The surface this binder covers on the endoribonuclease L-PSP from Nitrobacteraceae consists of a helix carrying both greasy and charged side chains, a neighboring loop, and the edge of another helix.

Target sequence: MSSQSAAAAGFSNAVEVRGPQRTLYIAGQVASFDDGRIPGNIEAQCHLIWDKIEKLLQDATMTLSDVVKTTVFLTSADDVDAFRRVRAQRLGDVKPASTLVVVSALVRPEFRVEIEAIASKAE

Starting binder, a 69-residue minibinder: QNSFAALAKYDFDDEDLADLLLRRMNIEMRNPEKRKEGREGFEKIAKKIKDPKLRRKLLEALAKWEAKQ

Modelled complex:
């Protein structure tokens, strides 16, 4: 996949970070609300996860523009387009390096998506 | 522009939308530059929630947030 094709799909083939950095490793986020409910709608699950990631970034004095890498786990290939649409809405021009895989299951059958991320910000 | 309006584009059930709006309020309104636009956007979407119990919950949450400012 060329760099132009990757950028159109919402990610970069590579992201280089140079010089002194603060690095935040964000554990895989899943789509449970604080009360344990899991929305059935894939777009709701994606938005919830991005909001959780954004909260973690905010607590570290970072923003979504600092995300340099994501790893995305879906449980169905049918959800790829919905995931990509929500990612485009949330990241805009931010293009992290990204891995997307379809796996047989996540830890709860109701979870349709999980996203882990790495953010980096110059000191 | 308005991150709350983006959520209203989907056909979410009211309970999921309300919880998403509340979570996003706690993120977006911490930024002073976003507070006015965020408040207006949140209120506009909350008033369109059909379930009156959820609508009241959202508007009460907004009032509590404004009182803390």
């Amino acid at each position: 996949m060329s760099s132009q094709s990757a950028a159109a799909a919402g990610f970069s083939n590579a992201v280089e970070v140079r010089g002194p950095q603060r690095t935040l490793y964000i554990a895989g986020q899943v789509a449970s609300f604080d009360d344990g409910r899991i929305p059935g709608n894939i777009e709701a699950q994606c938005h919830l996860i991005w909001d959780k990631i954004e909260k973690l970034l905010q607590d570290a004095t970072m923003t979504l523009s600092d995300v340099v890498k994501t790893t995305v786990f879906l449980t169905s290939a049918d959800d790829v387009d919905a995931f990509r649409r929500v990612r485009a809405q949330r990241l805009g021009d931010v293009k992290p390096a990204s891995t997307l895989v379809v796996v047989s299951a996540l830890v709860r059958p109701e979870f349709r998506v999980e996203i882990e991320a790495i953010a980096s910000k110059a000191e | 522009q308005n991150s709350f309006a983006a959520l209203a584009k989907y056909d979410f059930d009211d309970e999921d939308l309300a919880d998403l709006l509340l979570r996003r309020m706690n993120i977006e309104m911490r930024n002073p530059e976003k507070r006015k636009e965020g408040r207006e956007g949140f209120e506009k979407i909350a008033k369109k929630i059909k379930d009156p119990k959820l609508r009241r919950k959202l508007l009460e949450a907004l009032a509590k947030w404004e009182a803390k400012q």

The complexes are computer models, and every binding outcome is predicted from them rather than measured. Each trial alters the incumbent, the best design so far, and is compared with it. Replaced residues always belong to the binder, and the residues they contact belong to the target.

Q: What happens with aspartate in place of loop residue Asn31 and leucine in place of Ala46 in the third helix, neither of which steadily touches the target?

A: The variant comes out behind in the prediction. Both positions stay off the interface, so any effect is probably indirect.

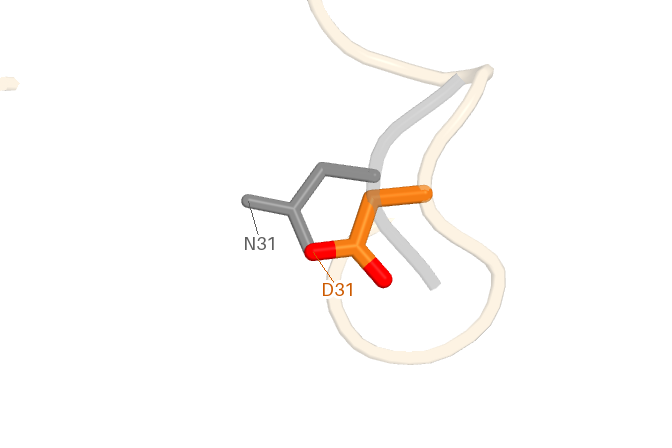
Aspartate in place of Asn31, with no target residue near enough to draw; close-ups show old side chains in gray, new ones in orange and target residues in blue. These views use one predicted model apiece and draw its polar contacts as dashes; some don't hold up in repeat predictions, and the text doesn't count them.

Q: Binder Leu7 rests against His47, and Leu20 nestles among Phe33, Ala44, His47 and Leu48. What about phenylalanine in place of Leu7 and histidine in place of Leu20?

A: The calculation strongly disfavors the pair and yields no reliable placement. Polar histidine may suit that greasy hollow poorly, though the bulkier phenylalanine could also contribute.

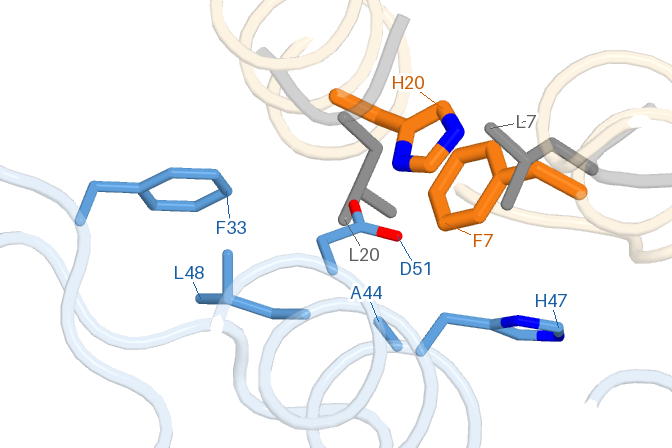
Histidine in place of Leu20 and phenylalanine in place of Leu7, with target Phe33, Ala44, His47 and Leu48.

Q: The binder's loop residue Phe12 lies against Asn41, Glu43 and Ala44, while Asp16 forms a salt bridge with Arg37 and touches Pro39. How do tryptophan in place of Phe12 and isoleucine in place of Asp16 fare?

A: They make a much poorer predicted binder, with an uncertain position. Isoleucine cannot form the salt bridge, and tryptophan may be too large.

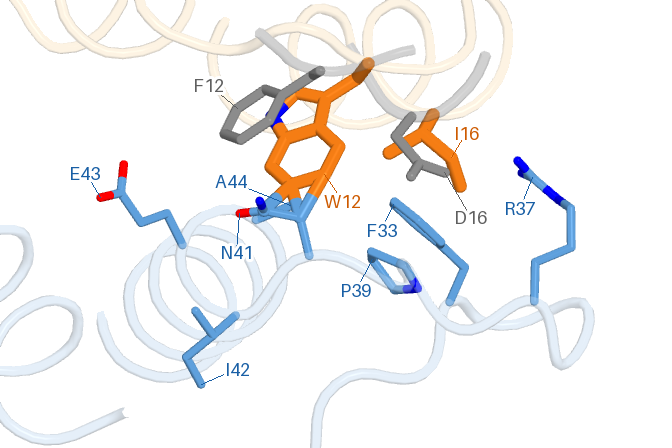
Tryptophan in place of Phe12 and isoleucine in place of Asp16, near target Arg37, Pro39, Asn41, Glu43 and Ala44.

Q: Binder Glu15 also pairs with Arg37, and Arg30 touches Gln58 near Lys55. What follows from leucine in place of Phe12, lysine in place of Glu15 and lysine in place of Arg30?

A: This design falls far behind in the prediction, without a dependable docking arrangement. Putting a positive charge beside Arg37 is one plausible cause.

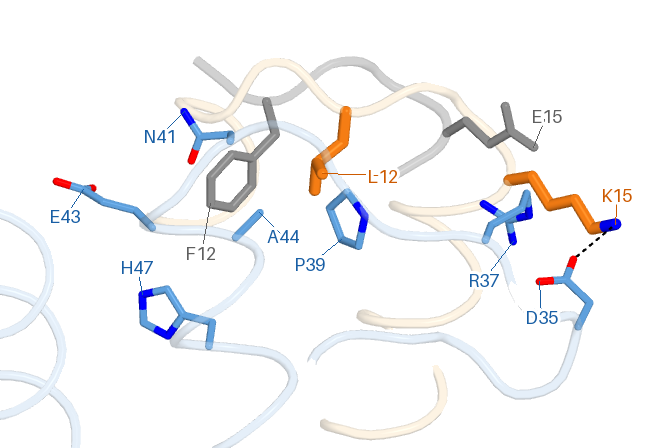
Leucine in place of Phe12 and lysine in place of Glu15, near target Arg37, Asn41, Glu43 and Ala44.

Q: Binder Ile27 lies across Asp51, Glu54 and Lys55, with a backbone hydrogen bond to Gln58. What about asparagine in place of Ile27, aspartate in place of Glu15 and glutamine in place of Arg30?

A: The combination is disfavored by the calculation, and its placement is unclear. Each side chain becomes shorter or less greasy, which may weaken packing or the reach toward Arg37.

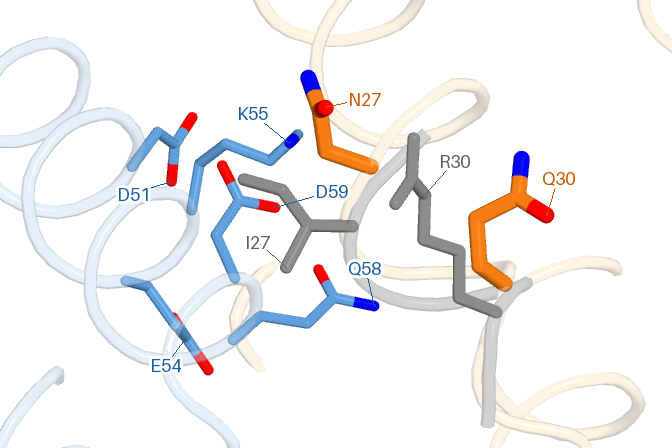
Asparagine in place of Ile27 and glutamine in place of Arg30, near target Asp51, Glu54, Lys55 and Gln58.

Q: Binder Arg24 hydrogen-bonds to His47 and pairs with Asp51, close to the like-charged Arg90. What do histidine in place of Arg24 and serine in place of Phe12 do?

A: The result is a poorer predicted binder. Histidine hydrogen-bonds to Asp51 but loses the salt bridge and the bond to His47, while serine only grazes Asn41 and Ala44. Either loss could matter.

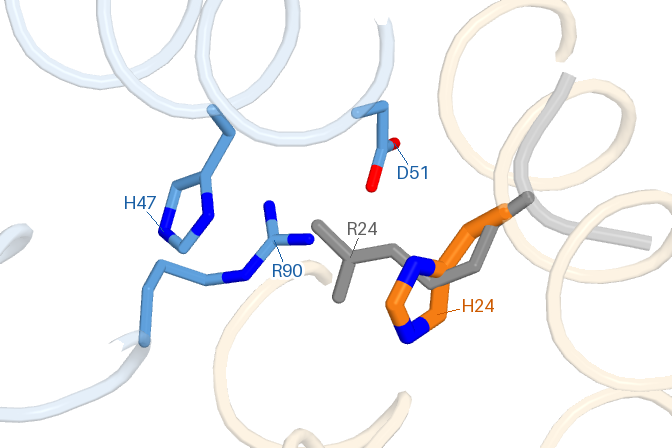
Histidine in place of Arg24, with target His47, Asp51 and Arg90.

Q: How does the design respond to lysine in place of Phe12 and lysine in place of Asn26, which just brushes Gln58?

A: It comes out behind in the prediction. Lys12 keeps only Asn41, and Lys26 has no steady partner. Despite some new packing nearby, binder Tyr10 loses its hydrogen bond to Gln89 and Glu15 its salt bridge, suggesting that the ring helps position its neighbors.

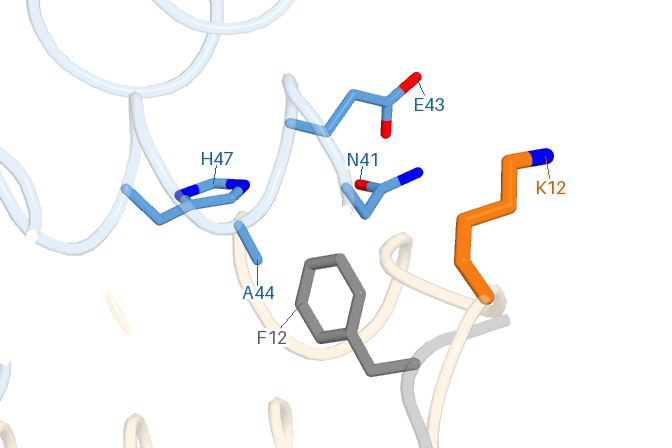
Lysine in place of Phe12, with target Asn41, Glu43, Ala44 and His47.

Q: Binder Arg23 pairs with Asp34 and leans on Leu48 and Asp51. What about lysine in place of Arg23 and arginine in place of Phe12?

A: The calculation disfavors this heavily and finds no trustworthy arrangement. Position 23 keeps its charge, so the lost ring is a tempting but unproven explanation.

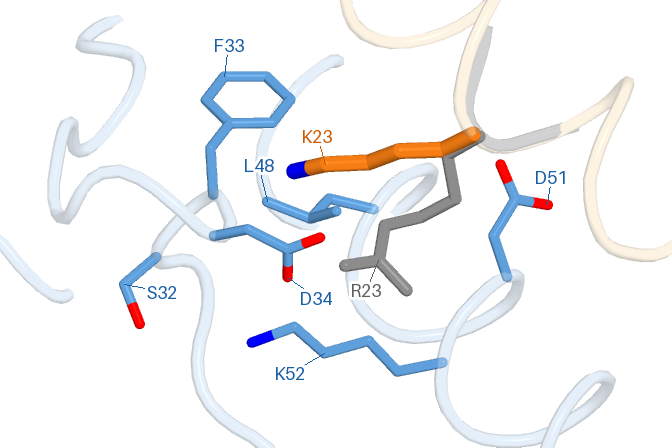
Lysine in place of Arg23, overlaid on the earlier design's pose, near target Asp34, Leu48, Asp51 and Lys52.

Q: Neither Asn31 nor the binder's Gly41, in its third helix, steadily contacts the target. What comes of aspartate in place of Asn31 and alanine in place of Gly41?

A: This variant comes out ahead in the prediction and becomes the incumbent. Neither residue gains a contact. Alanine generally stabilizes helices better than glycine, so a firmer fold is a possible reason.

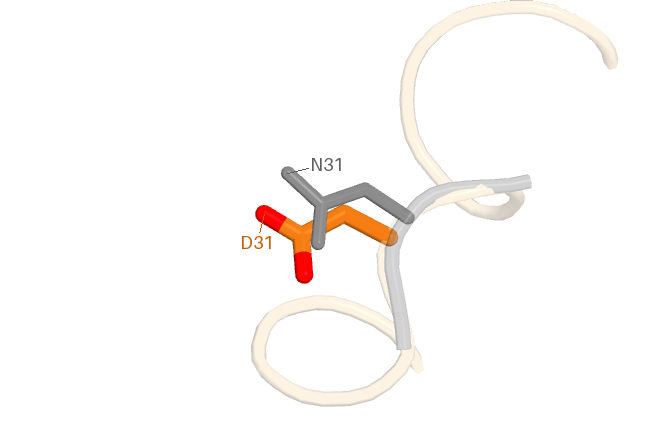
Aspartate in place of Asn31, with no target residue close enough to show.

Q: What about serine in place of Asn2, glutamate in place of Asp14 and lysine in place of Glu66, all without steady target contacts?

A: The calculation favors them, and all three are carried forward. They remain off the interface, so contacts offer little explanation. Binder Glu28 no longer sits near the like-charged Glu54, which may help, but Ile27 loses its contact with Lys55 and Arg30 a hydrogen bond to Gln58.

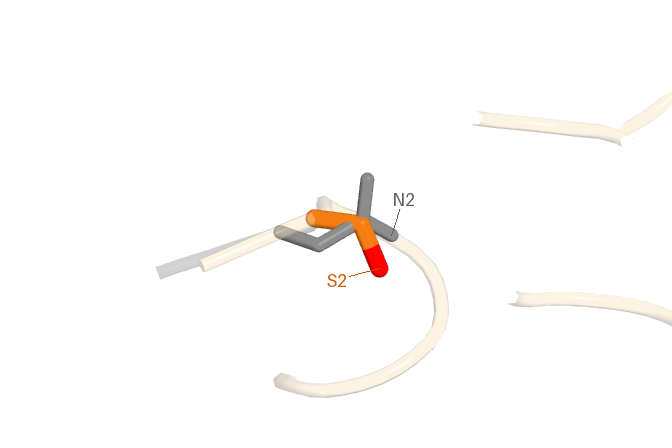
Serine in place of Asn2, with no target residue within drawing range.

Q: Binder Arg23 now also touches Lys52, while Lys9 has no steady partner. How do alanine in place of Arg23 and glutamate in place of Lys9 fare?

A: They give a far poorer predicted binder that cannot be placed reliably. Alanine gives up the Asp34 salt bridge and glutamate reverses a charge, but their effects cannot be separated here.

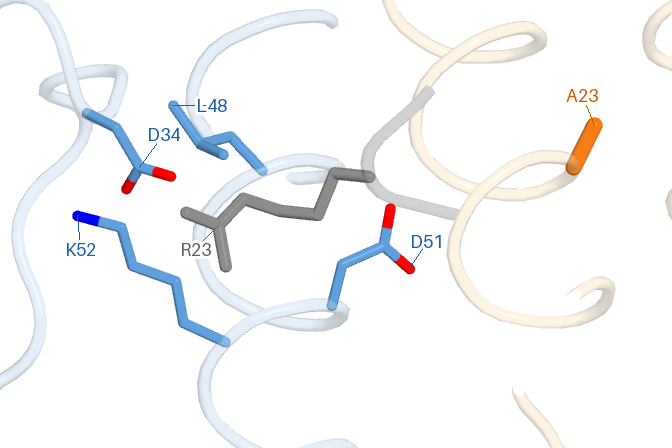
Alanine in place of Arg23, overlaid on the earlier design's pose, near target Asp34, Leu48, Asp51 and Lys52.

Q: What happens with methionine in place of Phe12, on the Asn41 to Ala44 patch, and serine in place of Glu15, a partner of Arg37?

A: The design lands far behind in the prediction. Methionine holds only Ala44, and serine scarcely reaches Arg37. Reduced packing and the missing salt bridge probably both count.

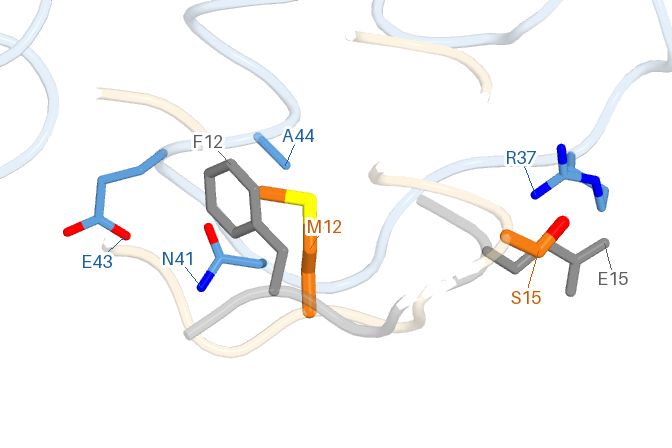
Methionine in place of Phe12 and serine in place of Glu15, with target Arg37, Asn41, Glu43 and Ala44.

Q: What about alanine in place of Arg23, the partner of Asp34, together with leucine in place of Ala46 and glutamate in place of Lys48, both off the interface?

A: The prediction is about level, so the incumbent stays. Ala23 only skims target Leu48 and Asp51, while binder Arg24 gains packing against Asp51. The Asp34 salt bridge appears dispensable in this setting.

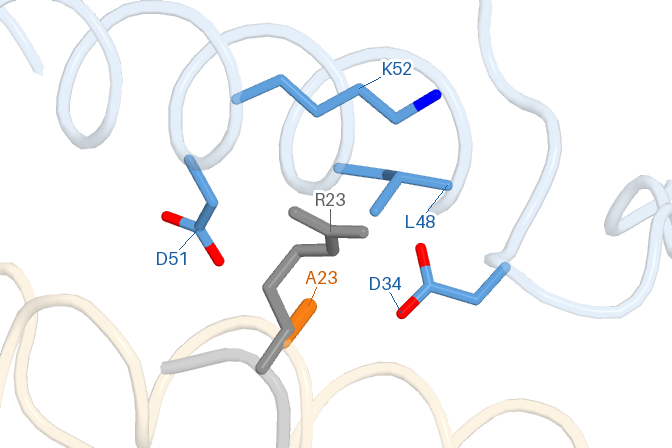
Alanine in place of Arg23, with target Asp34, Leu48, Asp51 and Lys52.

Q: What follows from phenylalanine in place of Leu20, in the hollow beside Phe33, and methionine in place of its neighbor Arg23?

A: The calculation sharply disfavors the pair. Phe20 keeps leucine's partners, and Met23 touches only Asp51. Binder Arg24 gains a salt bridge to Glu54, but Leu7 leaves His47 and Phe12 leaves Asn41 and Glu43. The larger ring may be tilting the binder.

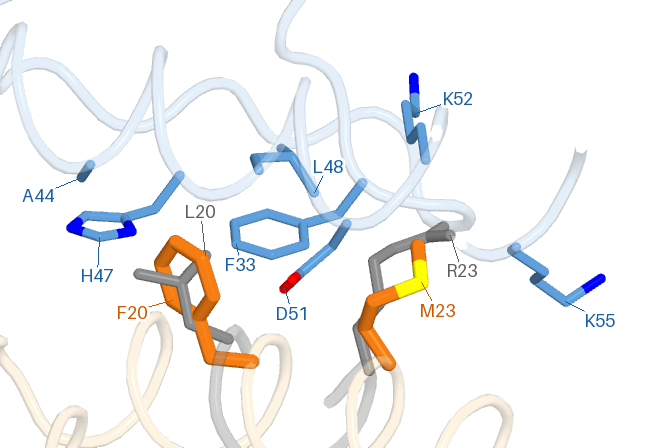
Phenylalanine in place of Leu20 and methionine in place of Arg23, with target Phe33, Ala44, His47, Leu48 and Asp51.

Q: Binder Arg30 now pairs with Asp59 besides touching Gln58. What do lysine in place of Arg30 and alanine in place of Arg23 do?

A: The outcome is a much poorer predicted binder with no dependable placement. Since Ala23 has been tolerated elsewhere, lysine may be an inadequate substitute beside Asp59, at least in this combination.

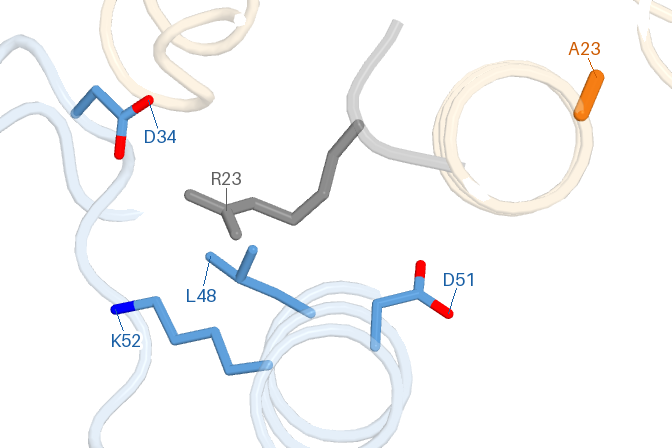
Alanine in place of Arg23, overlaid on the earlier design's pose, beside target Asp34, Leu48, Asp51 and Lys52.

Q: How do leucine in place of Phe12 and aspartate in place of Glu15 fare, at the contacts around Ala44 and Arg37?

A: They come out far behind in the prediction, and the arrangement is uncertain. Greasiness and charge are preserved, so shape and reach probably matter too.

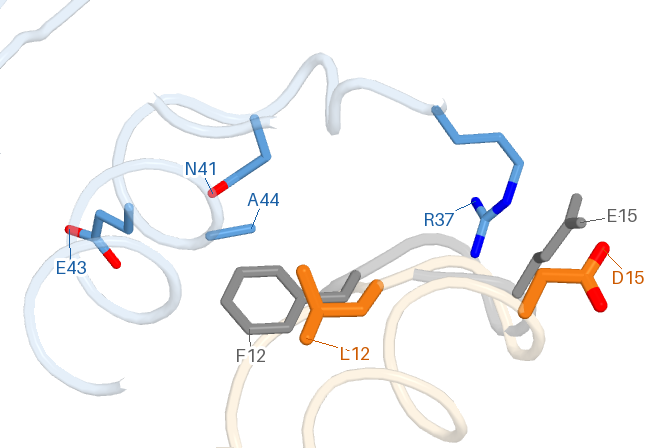
Leucine in place of Phe12 and aspartate in place of Glu15, near target Arg37, Asn41, Glu43 and Ala44.

Q: What about just alanine in place of Arg23, which pairs with Asp34, and glutamate in place of the noncontacting Lys48?

A: This is a better predicted binder and the new incumbent. Ala23 makes only glancing contact, binder Arg24 gains packing on Asp51, and Leu20 loses His47. Removing positive charge may help near target Lys52, though neither replacement can claim the credit alone. The earlier level result differed only by Leu46, so alanine is preferred there.

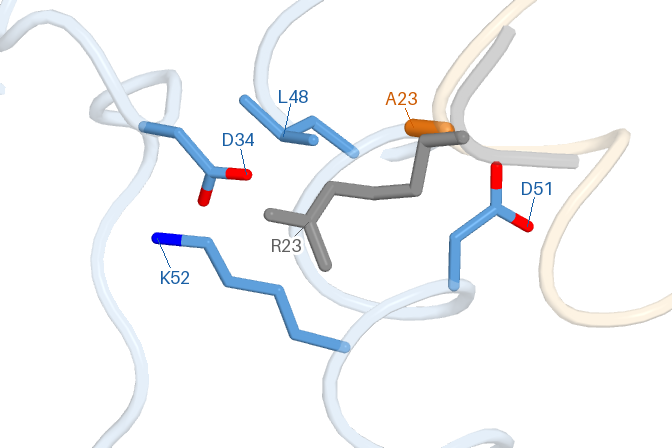
Alanine in place of Arg23, shown with target Asp34, Leu48, Asp51 and Lys52.

Q: Binder Asp19 touches Phe33 and pairs with Arg37, near the like-charged Asp35. What comes of serine in place of Asp19 and leucine in place of Phe12?

A: The calculation strongly disfavors the variant and cannot place it with confidence. Any relief from repulsion is apparently outweighed by losing the salt bridge, the ring or both.

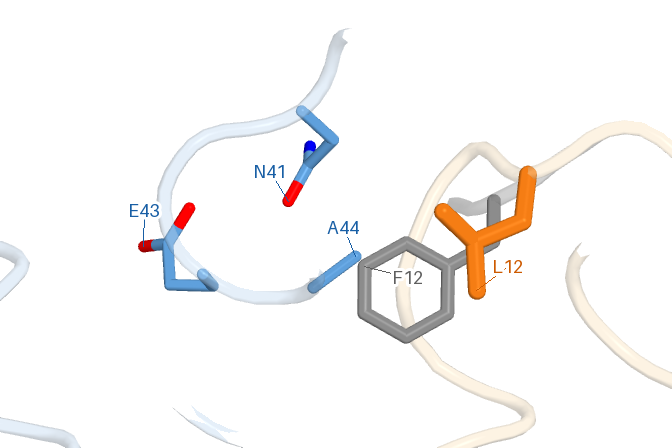
Leucine in place of Phe12, near target Asn41, Glu43 and Ala44.

The best design overall carries Ser2, Glu14, Ala23, Asp31, Ala41, Glu48 and Lys66. It is a far better predicted binder than the start, with a confidently modeled interface.

Final sequence: QSSFAALAKYDFDEEDLADLLLARMNIEMRDPEKRKEGREAFEKIAKEIKDPKLRRKLLEALAKWKAKQ

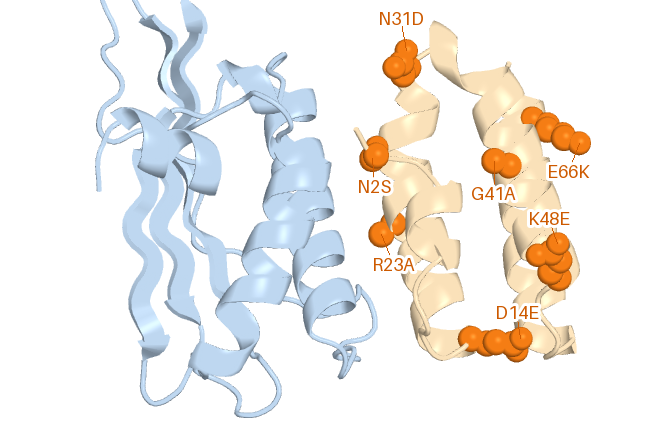
The whole final complex, with the target pale blue, the binder pale orange and side chains that differ from the start as orange spheres.

The predictions favor keeping the binder's central contacts: a phenylalanine ring at position 12 against Asn41, Glu43 and Ala44, a leucine at 20 among Phe33, Ala44 and Leu48, and acidic side chains at 15, 16 and 19 around Arg37. Binder Leu7 and Tyr10 cover His47, Arg24 pairs with Asp51, Ile27 lies over Asp51 and Glu54, and Arg30 reaches Asp59. Position 23 can be small, depending on its accompanying replacements, and the other retained changes lie off the interface.

The calculations argue against leucine at binder position 46 and against designs that exchange Phe12, put a ring at 20, shorten or remove the acids facing Arg37, or replace Arg30. Because replacements always came in groups, most of these preferences are inferences from combinations.